# Designing a nanobody against a bacterial UPF0033 domain-containing protein

Target sequence: MRLTAEPAQTICDDTGQTYVVDAHLDVRGLICPAPALESLKATMALRPGQVLEIVGDWVESKFEVPAAILRPGFSILAILEDEESDLWKIYVRRDH

Starting nanobody, numbered sequentially along the chain rather than by an antibody scheme: EVQLVESGGGLVQAGGSLRLSCVASGITSGIKEMAWYRQPPGNERDWVATITVRRTYYADSVKGRFTVSRDNAKNTLYLQMNSLEPEDTATYYCWDFSRRIWGQGTLVTVSS

Folding the sequences together gives this model.
């Protein structure tokens, strides 16, 4: 299964639950702390209940983005990665 | 229910070493992708180190000084911290990527 950078319109998590993706943020080419800061900023710009797809390619940011999102109490719905590339996607929901 | 419990924190002088443990209780499928994060006093939670099935990753600030490891027989994640500096003072948390849960944290204070 090959992960692509193309924006997804819906996702299905590993429990079978599906989500409509409301917004997309591309942080490829950025290094810490910019991906985490941009991710939080974009999540805060959503309406409560909305879902953001974040795509990036810097491995440390894959680990830093969740910390930034979880601190204000938002949710990490899924984290996708691909053994063949540095590409990752993180799906977050603004809960409140 | 799965819980993560950190331990091993304490007060240590600069240049010293500590080993942190994170025990994952209630896990039936083993530890696959887990990480250490830290929250310095008054600051945001920062990533420290990650262990996956195949590799380890480290933040630049700790590379060469910290080593993450795991013991699947004990469902335990470790962080060996050497050459500690006052800037390493923080509450250290473990994180499970599959279950997206945090531990409660263990405080490390490095005195000059």
């Amino acid at each position: 299964m090959r992960l692509t950078a193309e924006p997804a319109q819906t996702i299905c998590d590993d429990t079978g639950q599906t989500y409509v993706v409301d917004a997309h943020l591309d942080v490829r080419g950025l290094i810490c702390p910019a991906p985490a800061l941009e991710s939080l900023k974009a999540t805060m710009a959503l309406r409560p209940g909305q879902v953001l797809e974040i795509v990036g390619d810097w491995v440390e940011s894959k680990f830093e983005v969740p910390a930034a999102i979880l601190r204000p109490g938002f949710s990490i719905l899924a984290i996708l990665e691909d053994e063949e590339s540095d590409l990752w996607k993180i799906y977050v929901r603004r809960d409140h | 229910e799965v819980q993560l419990v950190e331990s091993g924190g304490g007060l240590v002088q600069a240049g010293g070493s500590l080993r942190l443990s994170c025990v994952a209780s209630g896990i039936t499928s083993g530890i696959k992708e887990m990480a250490w994060y830290r929250q310095p006093p008054g600051n945001e939670r920062d990533w420290v180190a990650t262990i996956t099935v195949r590799r380890t990753y480290y933040a630049d600030s700790v590379k060469g000084r910290f080593t993450v490891s795991r013991d699947n027989a004990k469902n335990t994640l470790y962080l060996q911290m050497n050459s500690l500096e006052p800037e390493d003072t923080a509450t250290y948390y473990c994180w499970d990527f599959s279950r997206r849960i945090w531990g409660q944290g263990t405080l490390v204070t490095v005195s000059s």

All structures and binding outcomes here are computed predictions, not measurements.

## The CDRs and the target surface around F63

Design 1. How does the starting nanobody respond to T50->I and Y57->W in CDR2, with F97->L and R100->N in CDR3?

Prediction: Affinity is expected to decrease. Originally, binder T50, Y57 and F97 all lie against F63 on a target helix, while R100 hydrogen-bonds to the backbone of target I76. The variant has no reliable pose, and no single mutation can be blamed. The starting nanobody remains the working design.

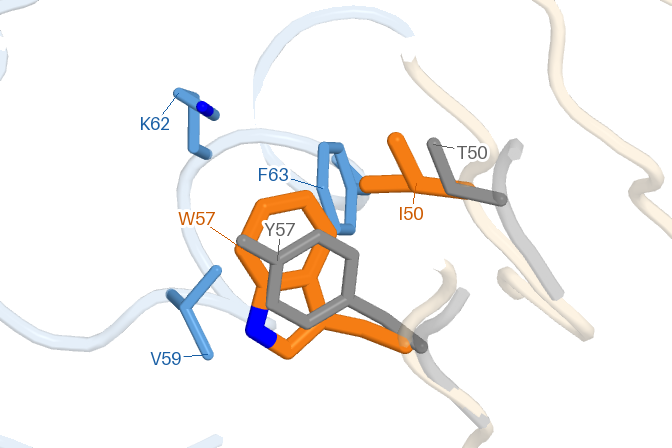
Y57->W and T50->I are overlaid on the earlier pose near target V59, K62 and F63, with old side chains gray, new ones orange and target residues blue. Throughout, dashed lines are the polar contacts of just the one model drawn; some don't hold up in repeat predictions, and the text doesn't count them.

Design 2. What does Y57->Q do alone?

Prediction: The nanobody is predicted to bind more weakly, and the mutation is dropped. The tyrosine ring covers target V59 and F63. Glutamine's placement is uncertain, but a flexible, polar side chain probably covers these nonpolar residues less well.

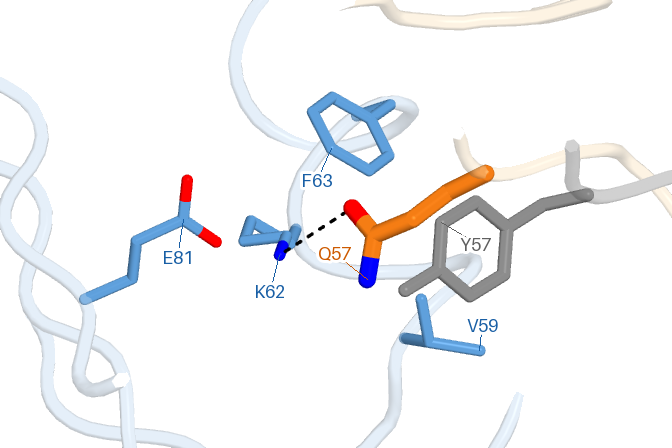
Y57->Q is shown with target V59, K62, F63 and E81.

Design 3. What follows from E33->D in CDR1 with S98->N in CDR3?

Prediction: Computed affinity is about the same, so the working design stands. Binder E33 sits near the like charge of target E81, and S98 has no stable contact. Aspartate shortens the side chain but keeps the charge; its contacts cannot be established here.

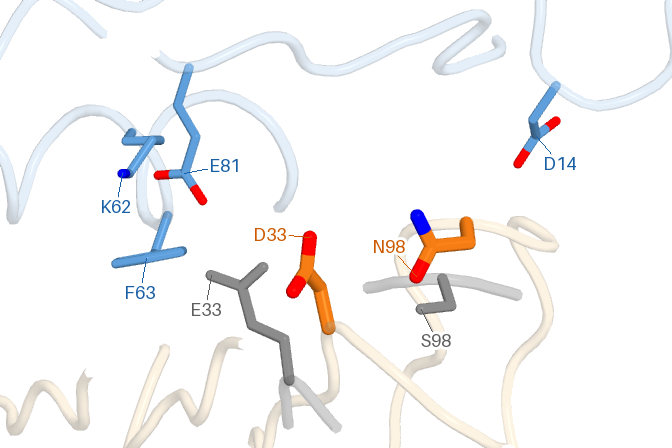
E33->D and S98->N appear with target D14, K62, F63 and E81.

Design 4. What if the charge is reversed with E33->K, alongside V53->R in CDR2?

Prediction: Predicted affinity decreases, and neither mutation is kept. Binder V53 has no lasting contact to lose, and lysine at 33 might seem to suit target E81. However, target K62 is also nearby and could repel it. Without a dependable pose, this remains conjecture.

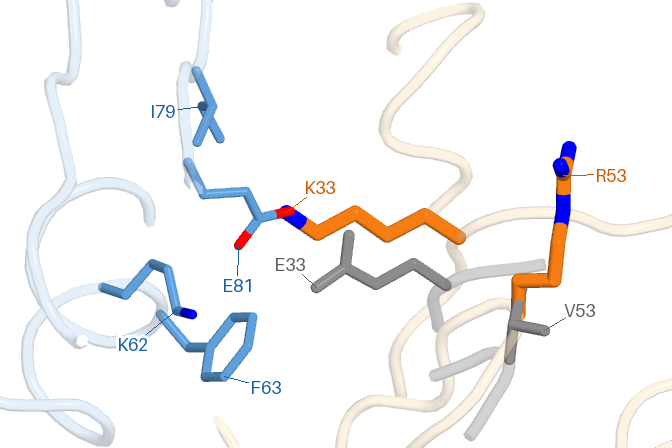
E33->K and V53->R are drawn with target K62, F63, I79 and E81.

Design 5. How do E33->D and V53->R fare together with F97->Y and R100->P in CDR3?

Prediction: This variant is predicted to bind much more tightly and becomes the working design. Binder D33 forms a salt bridge with target K62, though it stays near E81. Y97 retains the phenylalanine's contacts with target F63 and I79, and R53 makes no steady contact. P100 gives up the arginine's hydrogen bond but lies along I76, L77 and A78 of the target strand, where its compact ring may fit well and stiffen CDR3.

The pose also shifts. In the binder framework, Y37 moves its hydrogen bond from the backbone of target F63 to that of A67 and gains contact with L70. Binder D46 forms a salt bridge with target R71, while W47 leaves target E60 and F63. The gain belongs to the mutations as a group.

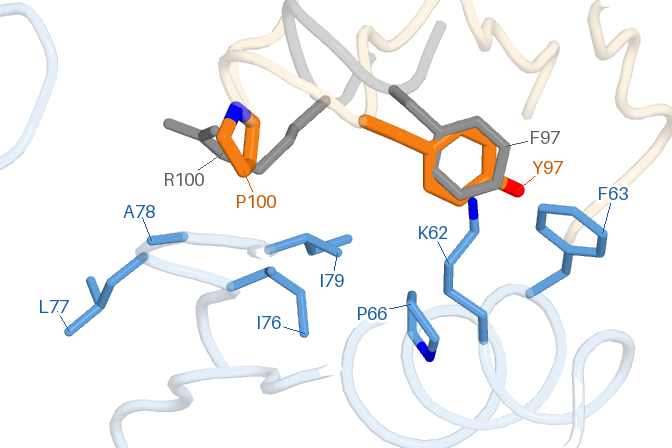
R100->P and F97->Y are shown with target K62, F63, P66 and I76 through I79.

## CDR1, CDR2 and their neighbors

Design 6. What is the effect of S29->G in CDR1 and R55->N in CDR2?

Prediction: Predicted affinity increases, and both mutations are carried forward. Neither position holds a contact with the target before or after, and binder P100 loses its contact with target L77. The contacts do not explain the gain.

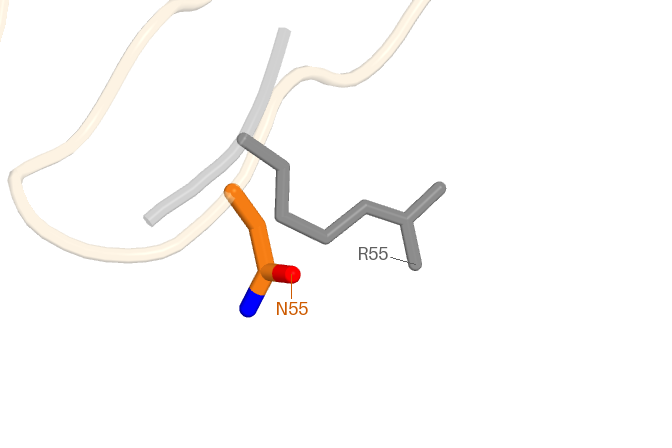
R55->N is shown with no target residue close enough to draw.

Design 7. What happens when T52->G removes a CDR2 side chain?

Prediction: Tighter binding is predicted, so G52 joins the working design. The threonine has no steady contact, and glycine only grazes target F63. Elsewhere, binder D33 now rests against F63 and Y97 reaches target P66. Extra room or backbone freedom may let these neighbors settle onto the helix.

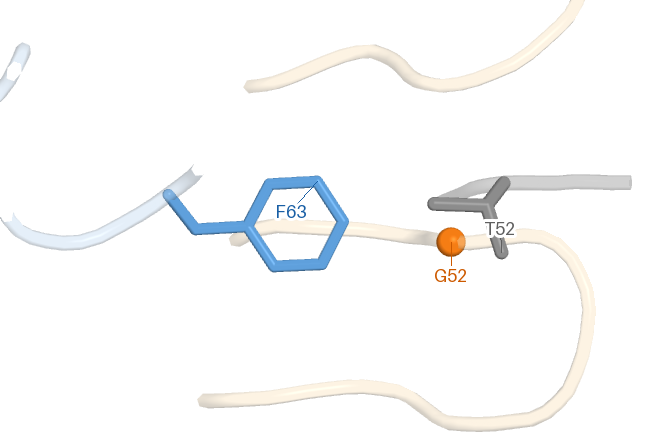
T52->G appears beside target F63.

Design 8. How does T50->L in CDR2 perform with R99->S in CDR3?

Prediction: Computed affinity falls sharply, and both are discarded. In the working design, binder T50 touches target F63, and R99 forms a salt bridge with D14 in a target loop. No reliable pose emerges, but leucine may crowd F63, and serine has no charge to pair with D14.

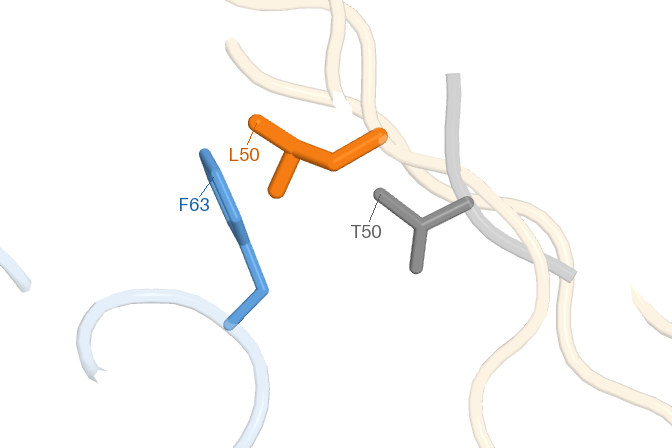
T50->L is drawn next to target F63.

Design 9. What comes of combining D33->K, T50->V, R53->K and P100->H?

Prediction: Binding is predicted to be far weaker, leaving the working design unchanged. Lysine at 33 puts a like charge where aspartate pairs with target K62. Valine removes the hydroxyl of T50 beside target F63, and histidine replaces the proline on target I76 and A78; R53 has no contact to lose. The new pose is uncertain, and the causes cannot be separated.

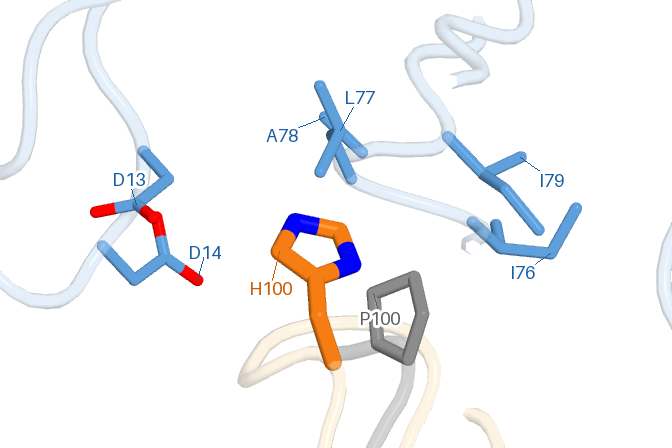
P100->H is shown with target D13, D14 and I76 through I79.

Design 10. What does the single mutation Y57->V do?

Prediction: Modelled affinity decreases, so tyrosine stays. Its ring now lies against target E60 and F63, whereas valine only brushes F63. Together with the glutamine result, this suggests that position 57 needs a ring's reach and broad surface, and that being nonpolar is not enough.

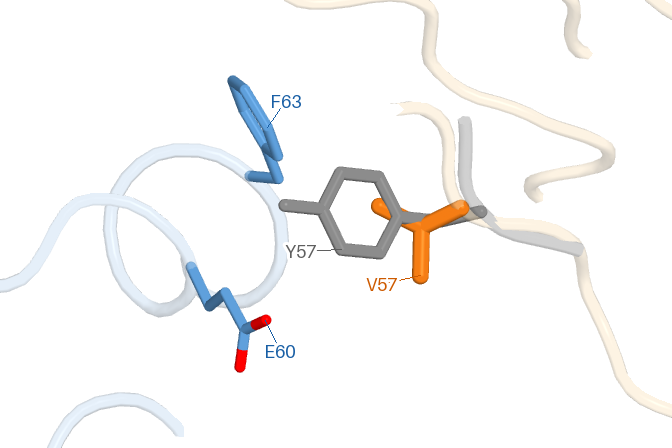
Y57->V appears with target E60 and F63.

Design 11. And R53->S on its own?

Prediction: There is essentially no change in predicted affinity, and the working design keeps R53. Neither side chain engages the target steadily, so arginine's length and charge seem dispensable here.

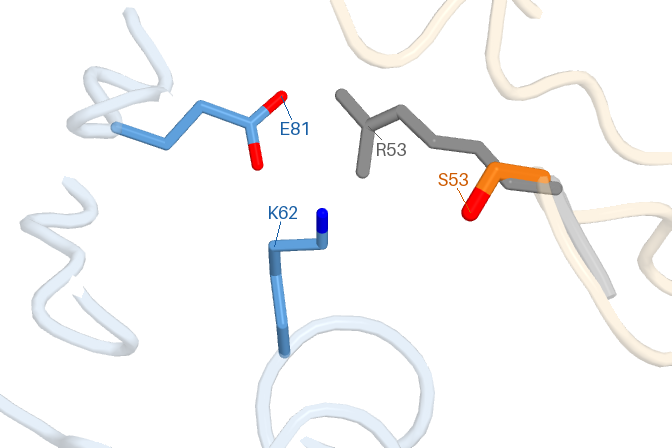
R53->S is drawn with target K62 and E81.

## CDR3 and CDR2 along the target's helix and strand

Design 12. How does R53->N fare with W95->I in CDR3?

Prediction: A large decrease in affinity is predicted, and the pair is set aside. Binder W95 spans target P66 and L70 on the helix and I76 and I79 on the strand. The variant cannot be placed reliably, but isoleucine is probably too small to cover this nonpolar patch. Since position 53 tolerates serine, the loss of tryptophan is the likelier cause.

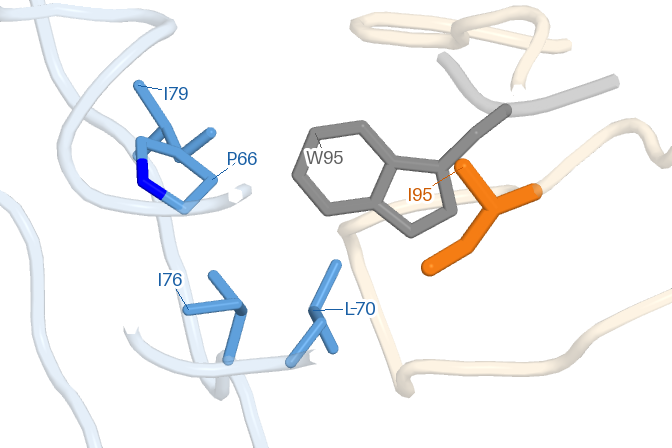
W95->I is shown with target P66, L70, I76 and I79.

Design 13. What results from G52->S, Y57->R, R99->W and P100->R?

Prediction: The nanobody is predicted to bind much more weakly, and none is retained. The mutations add a side chain at 52 near target F63, remove the Y57 ring, take away the charge that pairs with target D14 and replace the proline on the strand. Any of these could matter, and there is no trustworthy pose to distinguish them.

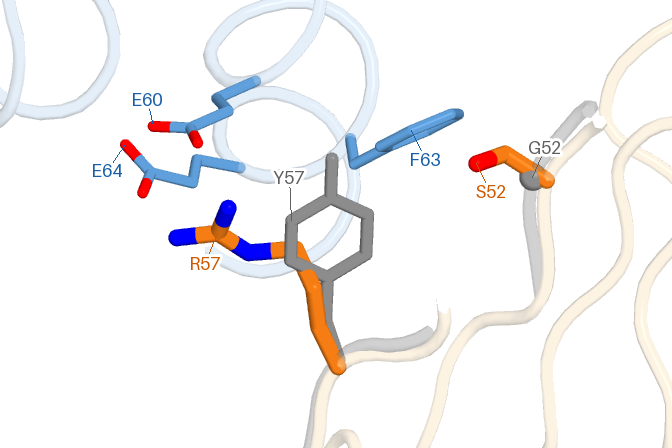
Y57->R and G52->S are overlaid on the earlier pose with target E60, F63 and E64.

Design 14. What about Y57->R, Y97->K, R99->I and P100->D?

Prediction: Expected affinity drops steeply, so the working design holds. Binder Y57, Y97 and P100 cover a largely nonpolar target surface that includes F63, P66, I76, A78 and I79. Charges are probably costly to bury there, and isoleucine cannot replace the salt bridge from R99 to target D14. The new contacts are unresolved.

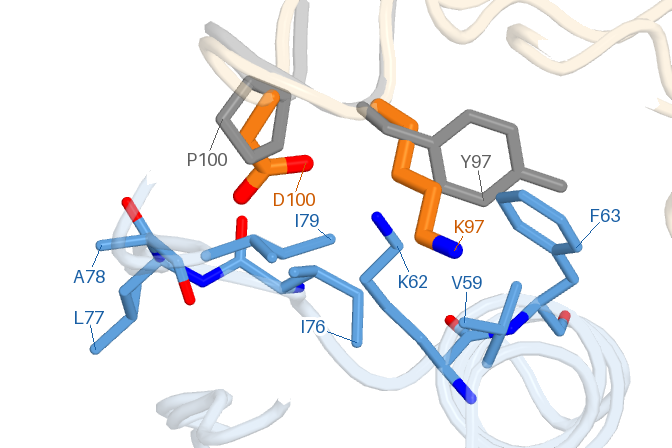
Y97->K and P100->D are laid onto the earlier pose with target V59, K62, F63 and I76 through I79.

Design 15. What happens when R53->V and Y97->F restore two starting residues?

Prediction: Weaker binding is predicted, and neither reversion is kept. Position 53 still has no steady contact, and F97 touches target F63, P66 and I79 just as tyrosine does, so the contacts leave the loss unexplained. The neutral R53->S result hints that the tyrosine hydroxyl matters, but Y97->F is not tested alone.

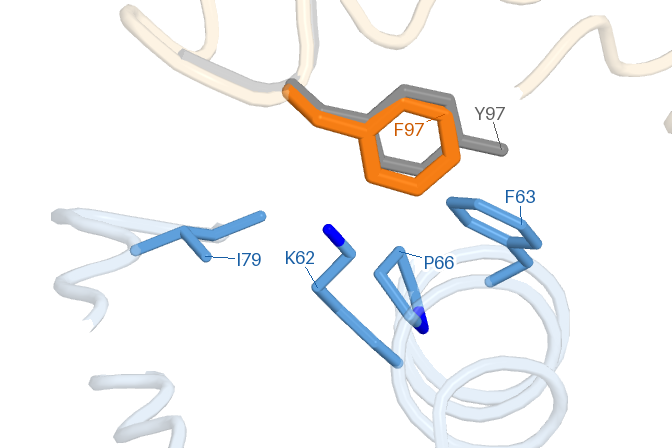
Y97->F appears with target K62, F63, P66 and I79.

Design 16. How does I31->L in CDR1 combine with Y97->F, S98->D and P100->L?

Prediction: Predicted affinity decreases greatly, and the set is rejected. Binder position 31 stays out of contact, while F97 and D98 no longer reach target I79, which S98 only skims. L100 touches target I76 and I79 instead of I76 and A78. Binder W95, though unchanged, loses target P66, I76 and I79, suggesting that the mutations together disturb how CDR3 sits.

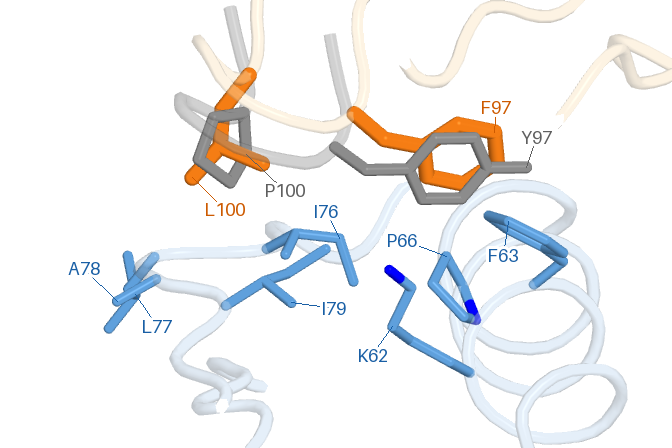
P100->L and Y97->F are drawn with target K62, F63, P66 and I76 through I79.

Design 17. What is the outcome of G29->S, G52->T, Y97->F and P100->Q?

Prediction: Much weaker binding is expected, and the working design stays. Three mutations restore starting residues, including T52, whose replacement by glycine is favorable by itself. Glutamine also puts a flexible, polar side chain where proline meets target I76 and A78. No dependable pose is available to apportion the loss.

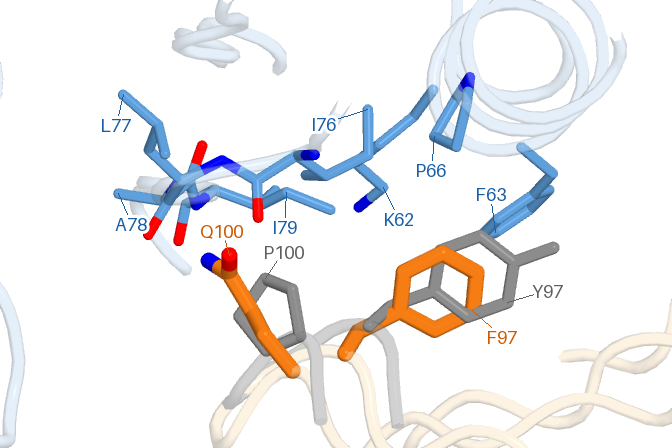
Y97->F and P100->Q are shown with target K62, F63, P66 and I76 through I79.

## What this target wants from a binder

The best design overall is design 7, carrying S29->G, E33->D, T52->G, V53->R, R55->N, F97->Y and R100->P. It is predicted to bind far more tightly than the start, with a confidently modelled interface.

Final sequence: EVQLVESGGGLVQAGGSLRLSCVASGITGGIKDMAWYRQPPGNERDWVATIGRRNTYYADSVKGRFTVSRDNAKNTLYLQMNSLEPEDTATYYCWDYSRPIWGQGTLVTVSS

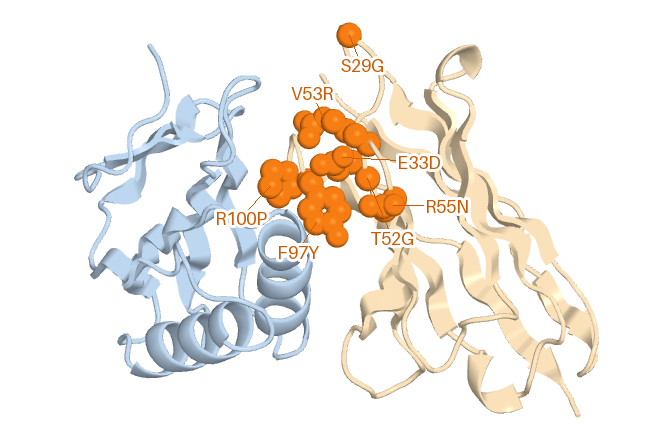
The whole final complex shows the target in pale blue and the binder in pale orange, with side chains that differ from the start as orange spheres.

The predictions favor broad aromatic coverage of the target's nonpolar helix and strand: binder W95 across P66, L70, I76 and I79, Y97 on F63, P66 and I79, and Y57 on E60 and F63. They also favor compact residues nearby, with binder T50 and G52 beside target F63 and P100 on target I76 and A78. In the framework, Y37, W47 and W102 cover target A67 and L70 between them, though these positions are never varied.

Around this core, the modelled interface pairs opposite charges: binder D33 with target K62, R99 with target D14, and E44 and D46 with target R71. Binder position 53 can take serine as readily as arginine.

The predictions argue against glutamine or valine at 57 and against threonine at 52. On less direct evidence, from combined mutations, they also disfavor shrinking W95, replacing Y97 or P100, enlarging T50, placing lysine at 33 and removing the charge at 99.